# Mutating a minibinder against a betaproteobacterial acyl carrier protein

The target is an acyl carrier protein from Betaproteobacteria.

Target sequence: MTTKIQSPASTSNTSIIAAPIVSKPNSVEQVSERIKFLLTKYLQEERHDFTEPIEDDMSFDYIGLDSLARVNLLVGLEKECGVSLDPTAAYDFVTVRALSEFVWSVVSGTPMDIKKVLEI

Starting minibinder sequence: SKEELEPLLDAVKKLLDLALDFIEASSDEERIKIDKKFKKLADESIENLSIEEGKKFIKKLKAIDLNKENIKSVANKLIDYKYRVKKAIRKAN

In silico complex, binder last:
Amino acid sequence: MTTKIQSPASTSNTSIIAAPIVSKPNSVEQVSERIKFLLTKYLQEERHDFTEPIEDDMSFDYIGLDSLARVNLLVGLEKECGVSLDPTAAYDFVTVRALSEFVWSVVSGTPMDIKKVLEI
Amino acid sequence: SKEELEPLLDAVKKLLDLALDFIEASSDEERIKIDKKFKKLADESIENLSIEEGKKFIKKLKAIDLNKENIKSVANKLIDYKYRVKKAIRKAN
Repeated sequence: MTTKIQSPASTSNTSIIAAPIVSKPNSVEQVSERIKFLLTKYLQEERHDFTEPIEDDMSFDYIGLDSLARVNLLVGLEKECGVSLDPTAAYDFVTVRALSEFVWSVVSGTPMDIKKVLEI
Repeated sequence: SKEELEPLLDAVKKLLDLALDFIEASSDEERIKIDKKFKKLADESIENLSIEEGKKFIKKLKAIDLNKENIKSVANKLIDYKYRVKKAIRKAN
């Protein structure tokens, strides 16, 4: 029953190296935080000229996301939230808030009022 | 100034509401009516607003014959401009 099982350390190393962990968000706010995390990472890597804090009602055009960046954002969100997303979603829901509400609608299975979401 | 920007924000919000109504409309008859309302509001805004940059933006949108193919682009331009006007108002405060 001893530590001679050499087992615990090996398991820890595997967990550290493992692919990003799918974690179902519990709220639209958590979805928004994940969008902002992914956008911040993109901006640090690819758009050093954009230094403003990301706000919920910023449009992706204001941030300057091209088509590749929007695809990468959606791929990241599928991973972070454990969902499948329509590839046009970042063109249909063009703010951090609107995309957050859409993704939350998918995660939670709850309906979304598209007009209300885009007006806010 | 804030006093000039608030009416511009209000006009942009109302134009956006009409663009989103156009997206949700269930008939071509409804879409034609909404396009007419959009153009009327655009004309009123151009006449009554004082900020030249805002008037130029609205003039560009007025020139578009709204249809199912272009309406998402129009709505997205309004959403983007709404943010830019809100930001300008915050800076003026």

All structures below are computed predictions, and all outcomes are calculated from their interfaces rather than measured.

## 1. I79→V

The first design carries I79→V in the binder's fourth helix, and its predicted binding is weaker than that of the starting design.

Isoleucine rests against the target's hydrophobic V94 and L118. Valine reaches both, but it is one carbon smaller and probably fills the space less well. Binder K82, K86 and K87 gain hydrogen bonds to the target without making up the difference. The starting design remains the running best.

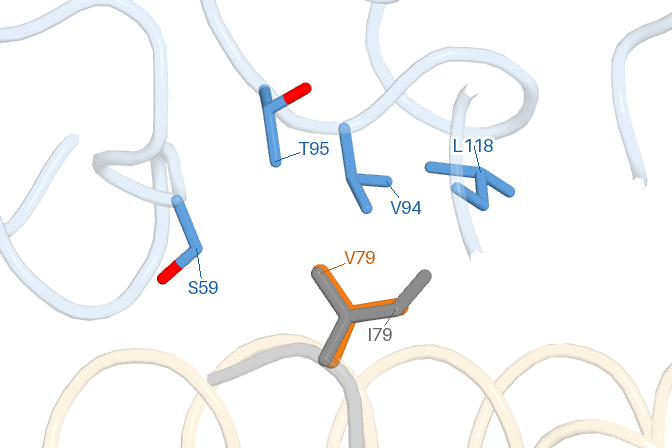
I79→V, with the old side chain in gray, the new one in orange, and target S59, V94, T95 and L118 in blue. Only one of the repeated predictions is pictured each time, with dashes for its possible hydrogen bonds; the text goes by what most predictions agree on, which may be fewer bonds.

## 2. S50→K

S50→K, in a binder loop, is predicted to be tolerated, leaving the design about level with the running best.

Neither serine nor lysine keeps up any contact with the target, so the added positive charge has no evident partner there. The mutation is not carried forward.

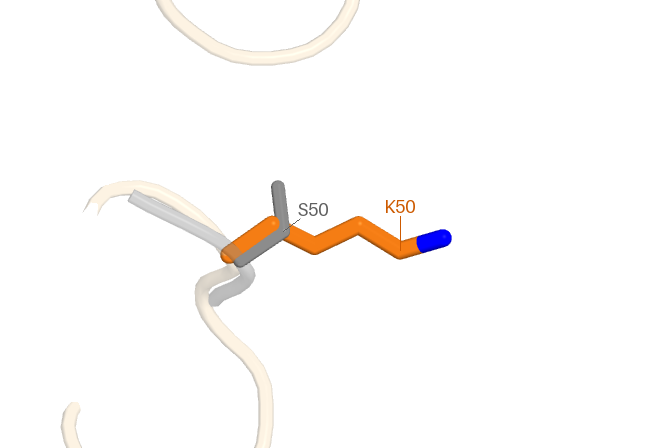
S50→K, with no target residue near enough to be shown.

## 3. R90→K

With R90→K in the binder's fourth helix, the predicted effect is negative.

Arginine forms a salt bridge with target E55, whereas lysine only grazes that residue. Binder D80 also loses its close fit against target S59. The charge is unchanged, so the likely difference is geometry: arginine reaches farther and offers a carboxylate a broad, flat array of hydrogen-bond donors. R90 stays.

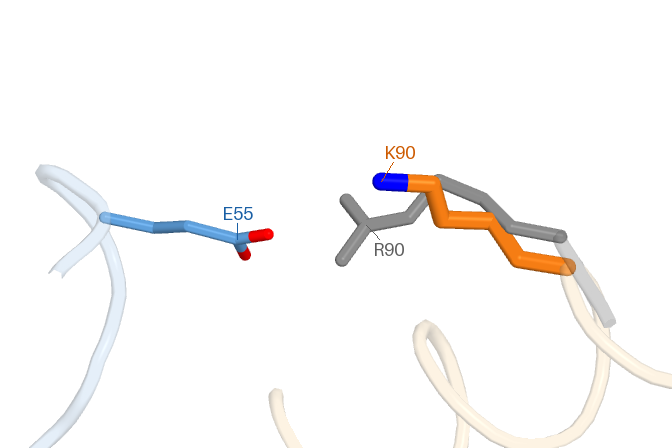
R90→K beside target E55.

## 4. N76→Y

Placing N76→Y in the binder's fourth helix is expected to reduce affinity greatly.

Asparagine hydrogen-bonds to the backbone of target Y91 and lies against target V94, and tyrosine does the same. Elsewhere, binder K82, K86 and K87 gain hydrogen bonds, while binder D80 no longer sits snugly against target S59. These contacts do not readily explain so large a loss. One possibility is that the bulky ring alters how the helix settles on the target. The running best is unchanged.

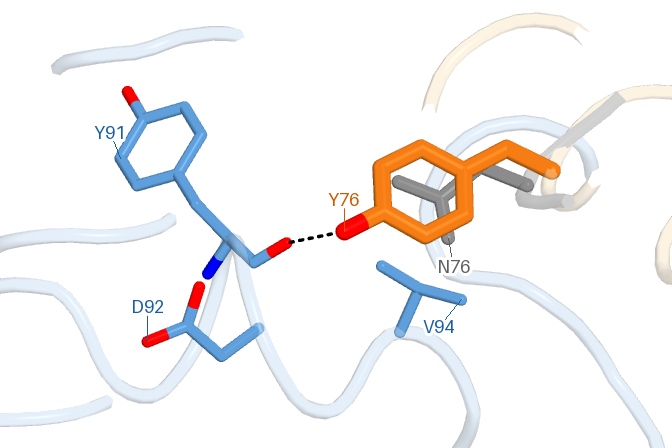
N76→Y with target Y91, D92 and V94.

## 5. Y83→L

The design with Y83→L, also in the binder's fourth helix, is far inferior by the score.

Tyrosine hydrogen-bonds to target E55 and nestles among target E55, D57, M58 and Y62. With leucine, the prediction cannot place the binder reliably, so there are no new contacts to interpret. Leucine lacks both the broad ring and the hydroxyl, a combination that suits a partly polar, partly hydrophobic surface. Y83 appears to be an anchor and is retained.

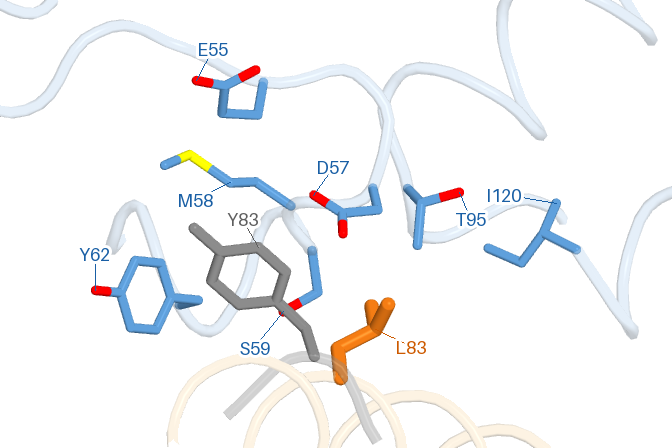
Y83→L among target residues including E55, D57, M58 and Y62.

## 6. R84→V

R84→V, at the next position along the binder helix, is predicted to be damaging.

Arginine lies against target Y62, and valine keeps a contact with it. However, binder N76 loses its hydrogen bond to the backbone of target Y91, and binder D80 fits less closely against target S59. New backbone hydrogen bonds from binder K82 and K86 to target L118 and I120 do not compensate. A short, branched side chain may seat the helix differently, and valine is also less suited to helices than arginine. The mutation is dropped.

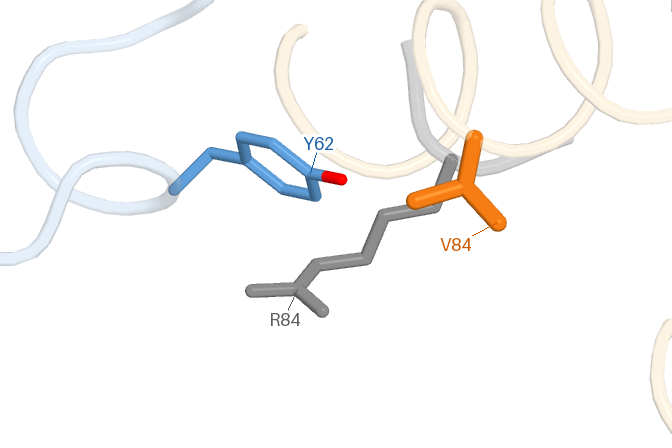
R84→V next to target Y62.

## 7. R84→E

Reversing the charge at the same binder position with R84→E gives weaker predicted binding than the running best.

Glutamate only brushes target Y62. Contacts in the binder's first helix shift too: K13 and L16 meet target I120, while L20 lets go of target L118 and E119. Since neutral valine also falls short, negative charge is unlikely to be the whole explanation. Both results fit a preference for arginine's long side chain and flat, positive tip beside the aromatic ring. R84 is kept.

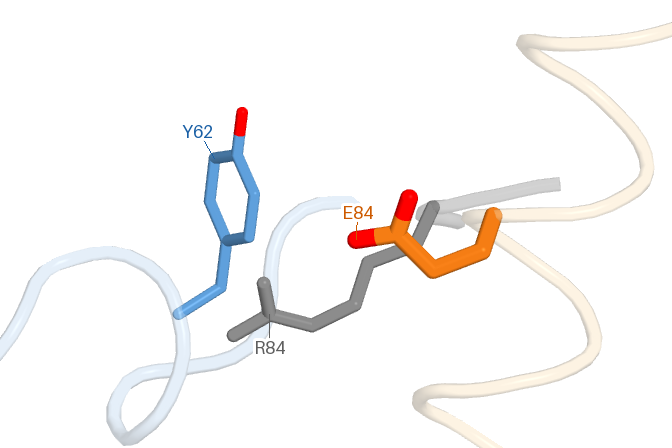
R84→E next to target Y62.

## 8. N76→L

The predicted effect of N76→L in the binder's fourth helix is strongly negative.

Leucine preserves the contact with target V94, but its nonpolar side chain cannot make the hydrogen bond to the backbone of target Y91. Farther away, binder L20 trades target L118 and E119 for I120. The missing bond may matter, yet tyrosine keeps it and also fares badly. A reading that covers both is that the site favors a side chain that is compact as well as polar. The running best keeps N76.

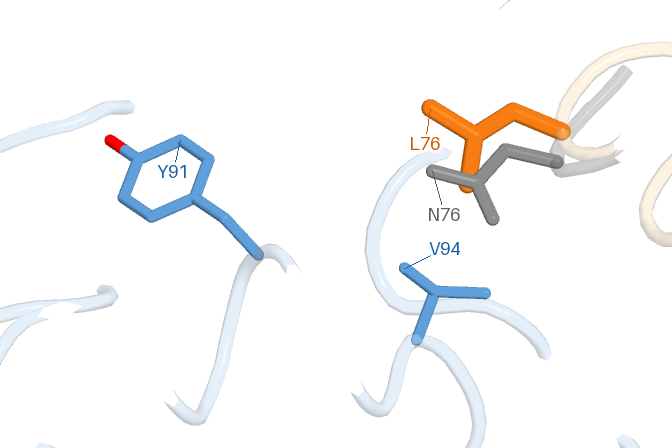
N76→L with target Y91 and V94.

## 9. K87→E

K87→E reverses a charge in the binder's fourth helix, and predicted binding becomes much weaker.

Lysine forms a salt bridge with target E52 and leans against target Y62. Glutamate gives up both and brings its negative charge near target E55. Binder Y83 also loses its close packing with that same E55. Replacing attraction with repulsion at this acidic patch is the probable cause, and the design is set aside.

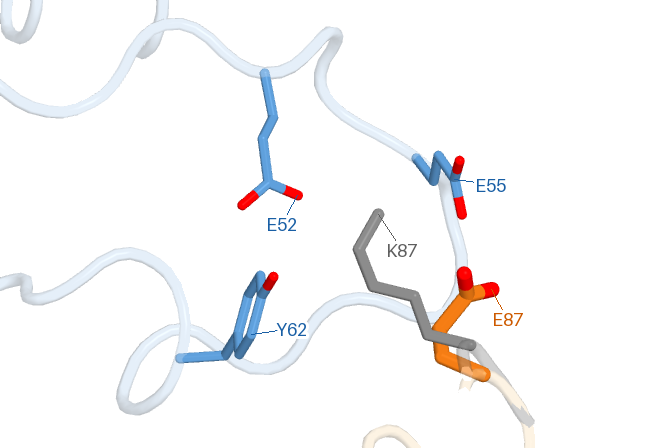
K87→E with target E52, E55 and Y62.

## 10. D80→S

Shortening a side chain in the binder's fourth helix with D80→S is predicted to be highly damaging.

Aspartate fits against target S59, hydrogen-bonds to it, and also bonds to the backbone of target Y62. Serine makes only glancing contact with target S59, D61 and Y62. It is polar, but apparently too short to replace a carboxylate that can accept hydrogen bonds in several directions. Even on an acidic target, an acidic binder residue can be valuable when its local partners are donors. D80 stays.

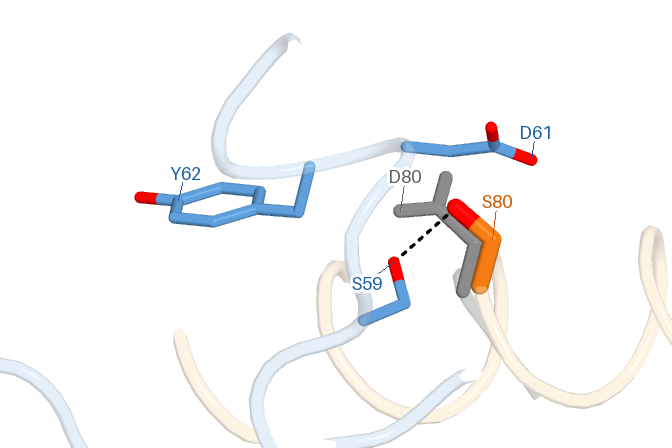
D80→S with target S59, D61 and Y62.

## 11. N76→W

Introducing N76→W in the binder's fourth helix makes the design far inferior to the running best by the score.

Where asparagine engages target Y91 and V94, tryptophan leaves the prediction without a dependable arrangement of the complex. No specific clash can therefore be named. Still, tyrosine, leucine and tryptophan are all bulkier and more hydrophobic than asparagine, which supports the idea of a site suited to a small polar residue. The mutation is discarded.

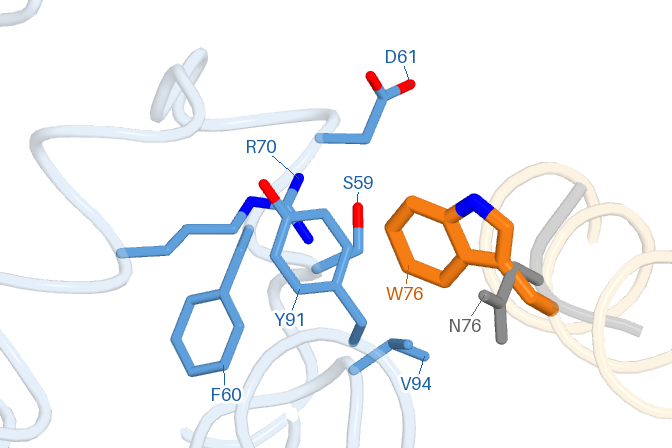
N76→W among target residues including S59, F60, R70, Y91 and V94.

## 12. K60→E

K60→E, in the binder's third helix, has an essentially neutral predicted effect.

Neither side chain engages the target consistently. The same substitution is very costly at binder position 87, which suggests that the location of a charge matters more here than the binder's net charge. The starting design is still the running best.

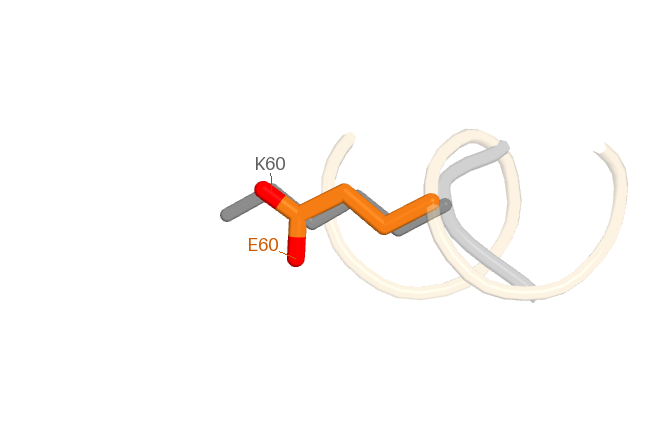
K60→E, with no target residue within drawing range.

## 13. I23→L

The design carrying I23→L in the binder's first helix is superior by the score.

Neither isoleucine nor leucine makes a lasting contact with the target, so the contacts do not explain the gain. Leucine generally favors helices more than isoleucine does and might adjust the binder's own packing, but that is conjecture. The mutation is carried forward, and this design becomes the running best.

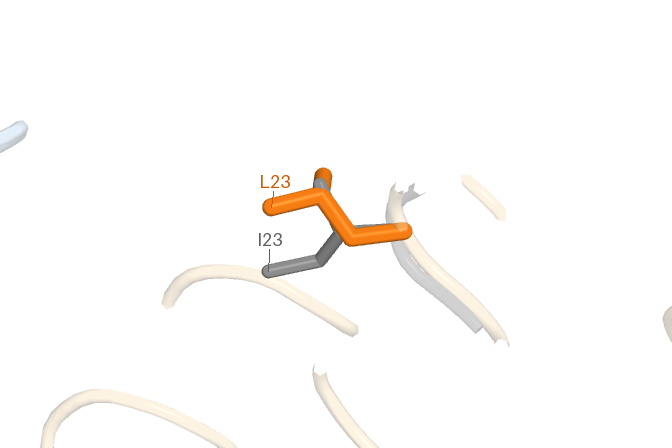
I23→L, with no target residue close enough to appear.

## 14. K72→I

Added to the L23 design, K72→I in the binder's fourth helix is expected to reduce affinity sharply.

Lysine forms a salt bridge with target D92, which isoleucine scarcely reaches and cannot complement in charge. The losses spread: binder I79 parts from target V94, and target K115 loses both its salt bridge with binder D17 and a backbone hydrogen bond with binder E24. The lysine may thus help position the wider interface. The running best retains K72.

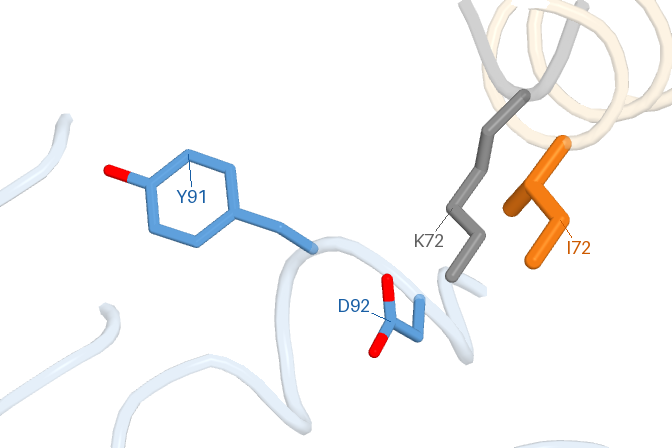
K72→I with target Y91 and D92.

## 15. R84→F

R84→F, made in the fourth helix of the L23 design, has a strongly negative predicted effect.

An aromatic ring could in principle stack against target Y62, where arginine rests, but phenylalanine holds no persistent contact with the target. Binder N76 and E24 also lose their hydrogen bonds to the backbones of target Y91 and K115, although binder K82 and K86 gain others. Valine, glutamate and phenylalanine all trail arginine, suggesting that its reach, flexibility and positive charge together suit this site. The mutation is not kept.

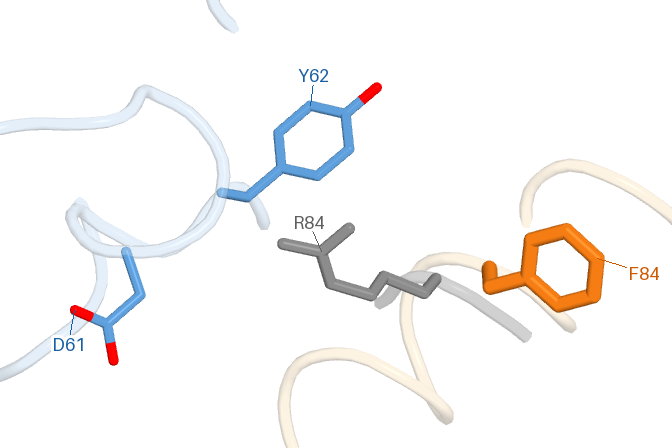
R84→F with target D61 and Y62.

## 16. D17→S

With D17→S in the first helix of the L23 design, predicted binding is stronger.

Aspartate forms a salt bridge with target K115 but also sits near the negatively charged target E119. Serine holds K115 through a hydrogen bond and removes the repulsion. Around it, binder K13 and L16 settle against target I120, and binder K82 bonds to the backbone of target L118. Binder L20 releases target L118 and E119, and binder E24 is no longer near the similarly charged target D113.

Less repulsion and the rearranged packing plausibly outweigh the lost salt bridge, though their shares cannot be separated. This design becomes the running best.

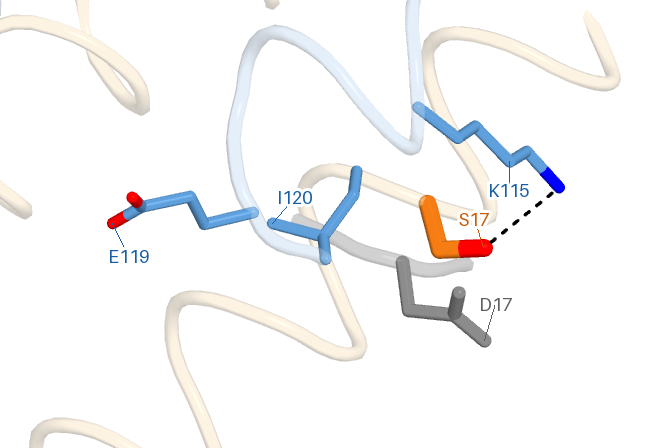
D17→S with target K115, E119 and I120.

## The resulting design

The best design overall combines I23→L and D17→S. It is superior to the starting design by the score, and its interface is predicted with confidence.

Final sequence: SKEELEPLLDAVKKLLSLALDFLEASSDEERIKIDKKFKKLADESIENLSIEEGKKFIKKLKAIDLNKENIKSVANKLIDYKYRVKKAIRKAN

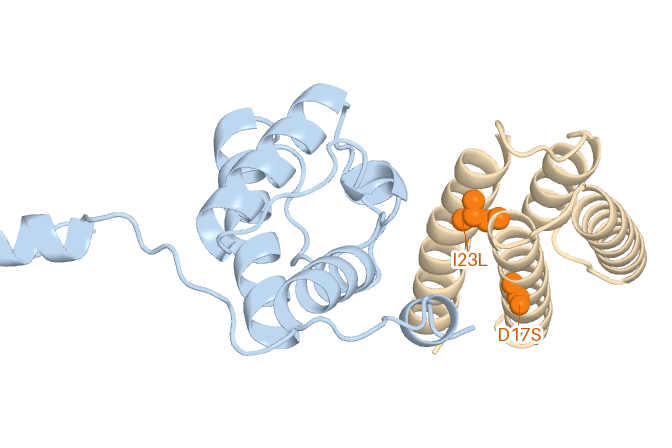
The whole final complex, with the target in pale blue, the binder in pale orange, and the side chains from D17→S and I23→L as orange spheres.

## What this target wants from a binder

The predictions favor an interface carried mainly by the binder's fourth helix. At its center, they favor a compact polar residue, N76, for the backbone of target Y91, and a carboxylate, D80, for target S59 and the Y62 backbone. Binder Y83 supplies a ring and hydroxyl for the surface formed by target E55, D57, M58 and Y62. Against target V94 and L118, binder position 79 does better with isoleucine than with the smaller valine.

Around this center, the predictions favor long, positive side chains. Binder K72 meets target D92, in the final design through packing and a backbone hydrogen bond. Binder R84 lies against target Y62, while binder K86, K87 and R90 form salt bridges with target D57, E52 and E55, respectively.

The binder's first helix engages the target's C-terminal stretch. Here the predictions prefer a small, neutral hydrogen-bonding residue, serine, at binder position 17, and leucine at position 23 for reasons the contacts do not reveal. Binder K13, L16 and L20 provide packing and D21 pairs with target K115, though these positions, like binder K82 and K86, are untested by mutation.

The predictions argue against bulky hydrophobic residues at binder position 76, trimming the side chains at 79, 80 or 83, and replacing the positive residues at 72, 84 or 87. Even lysine for arginine at 90 is costly. They also disfavor placing an acidic binder side chain beside target E55 or E119.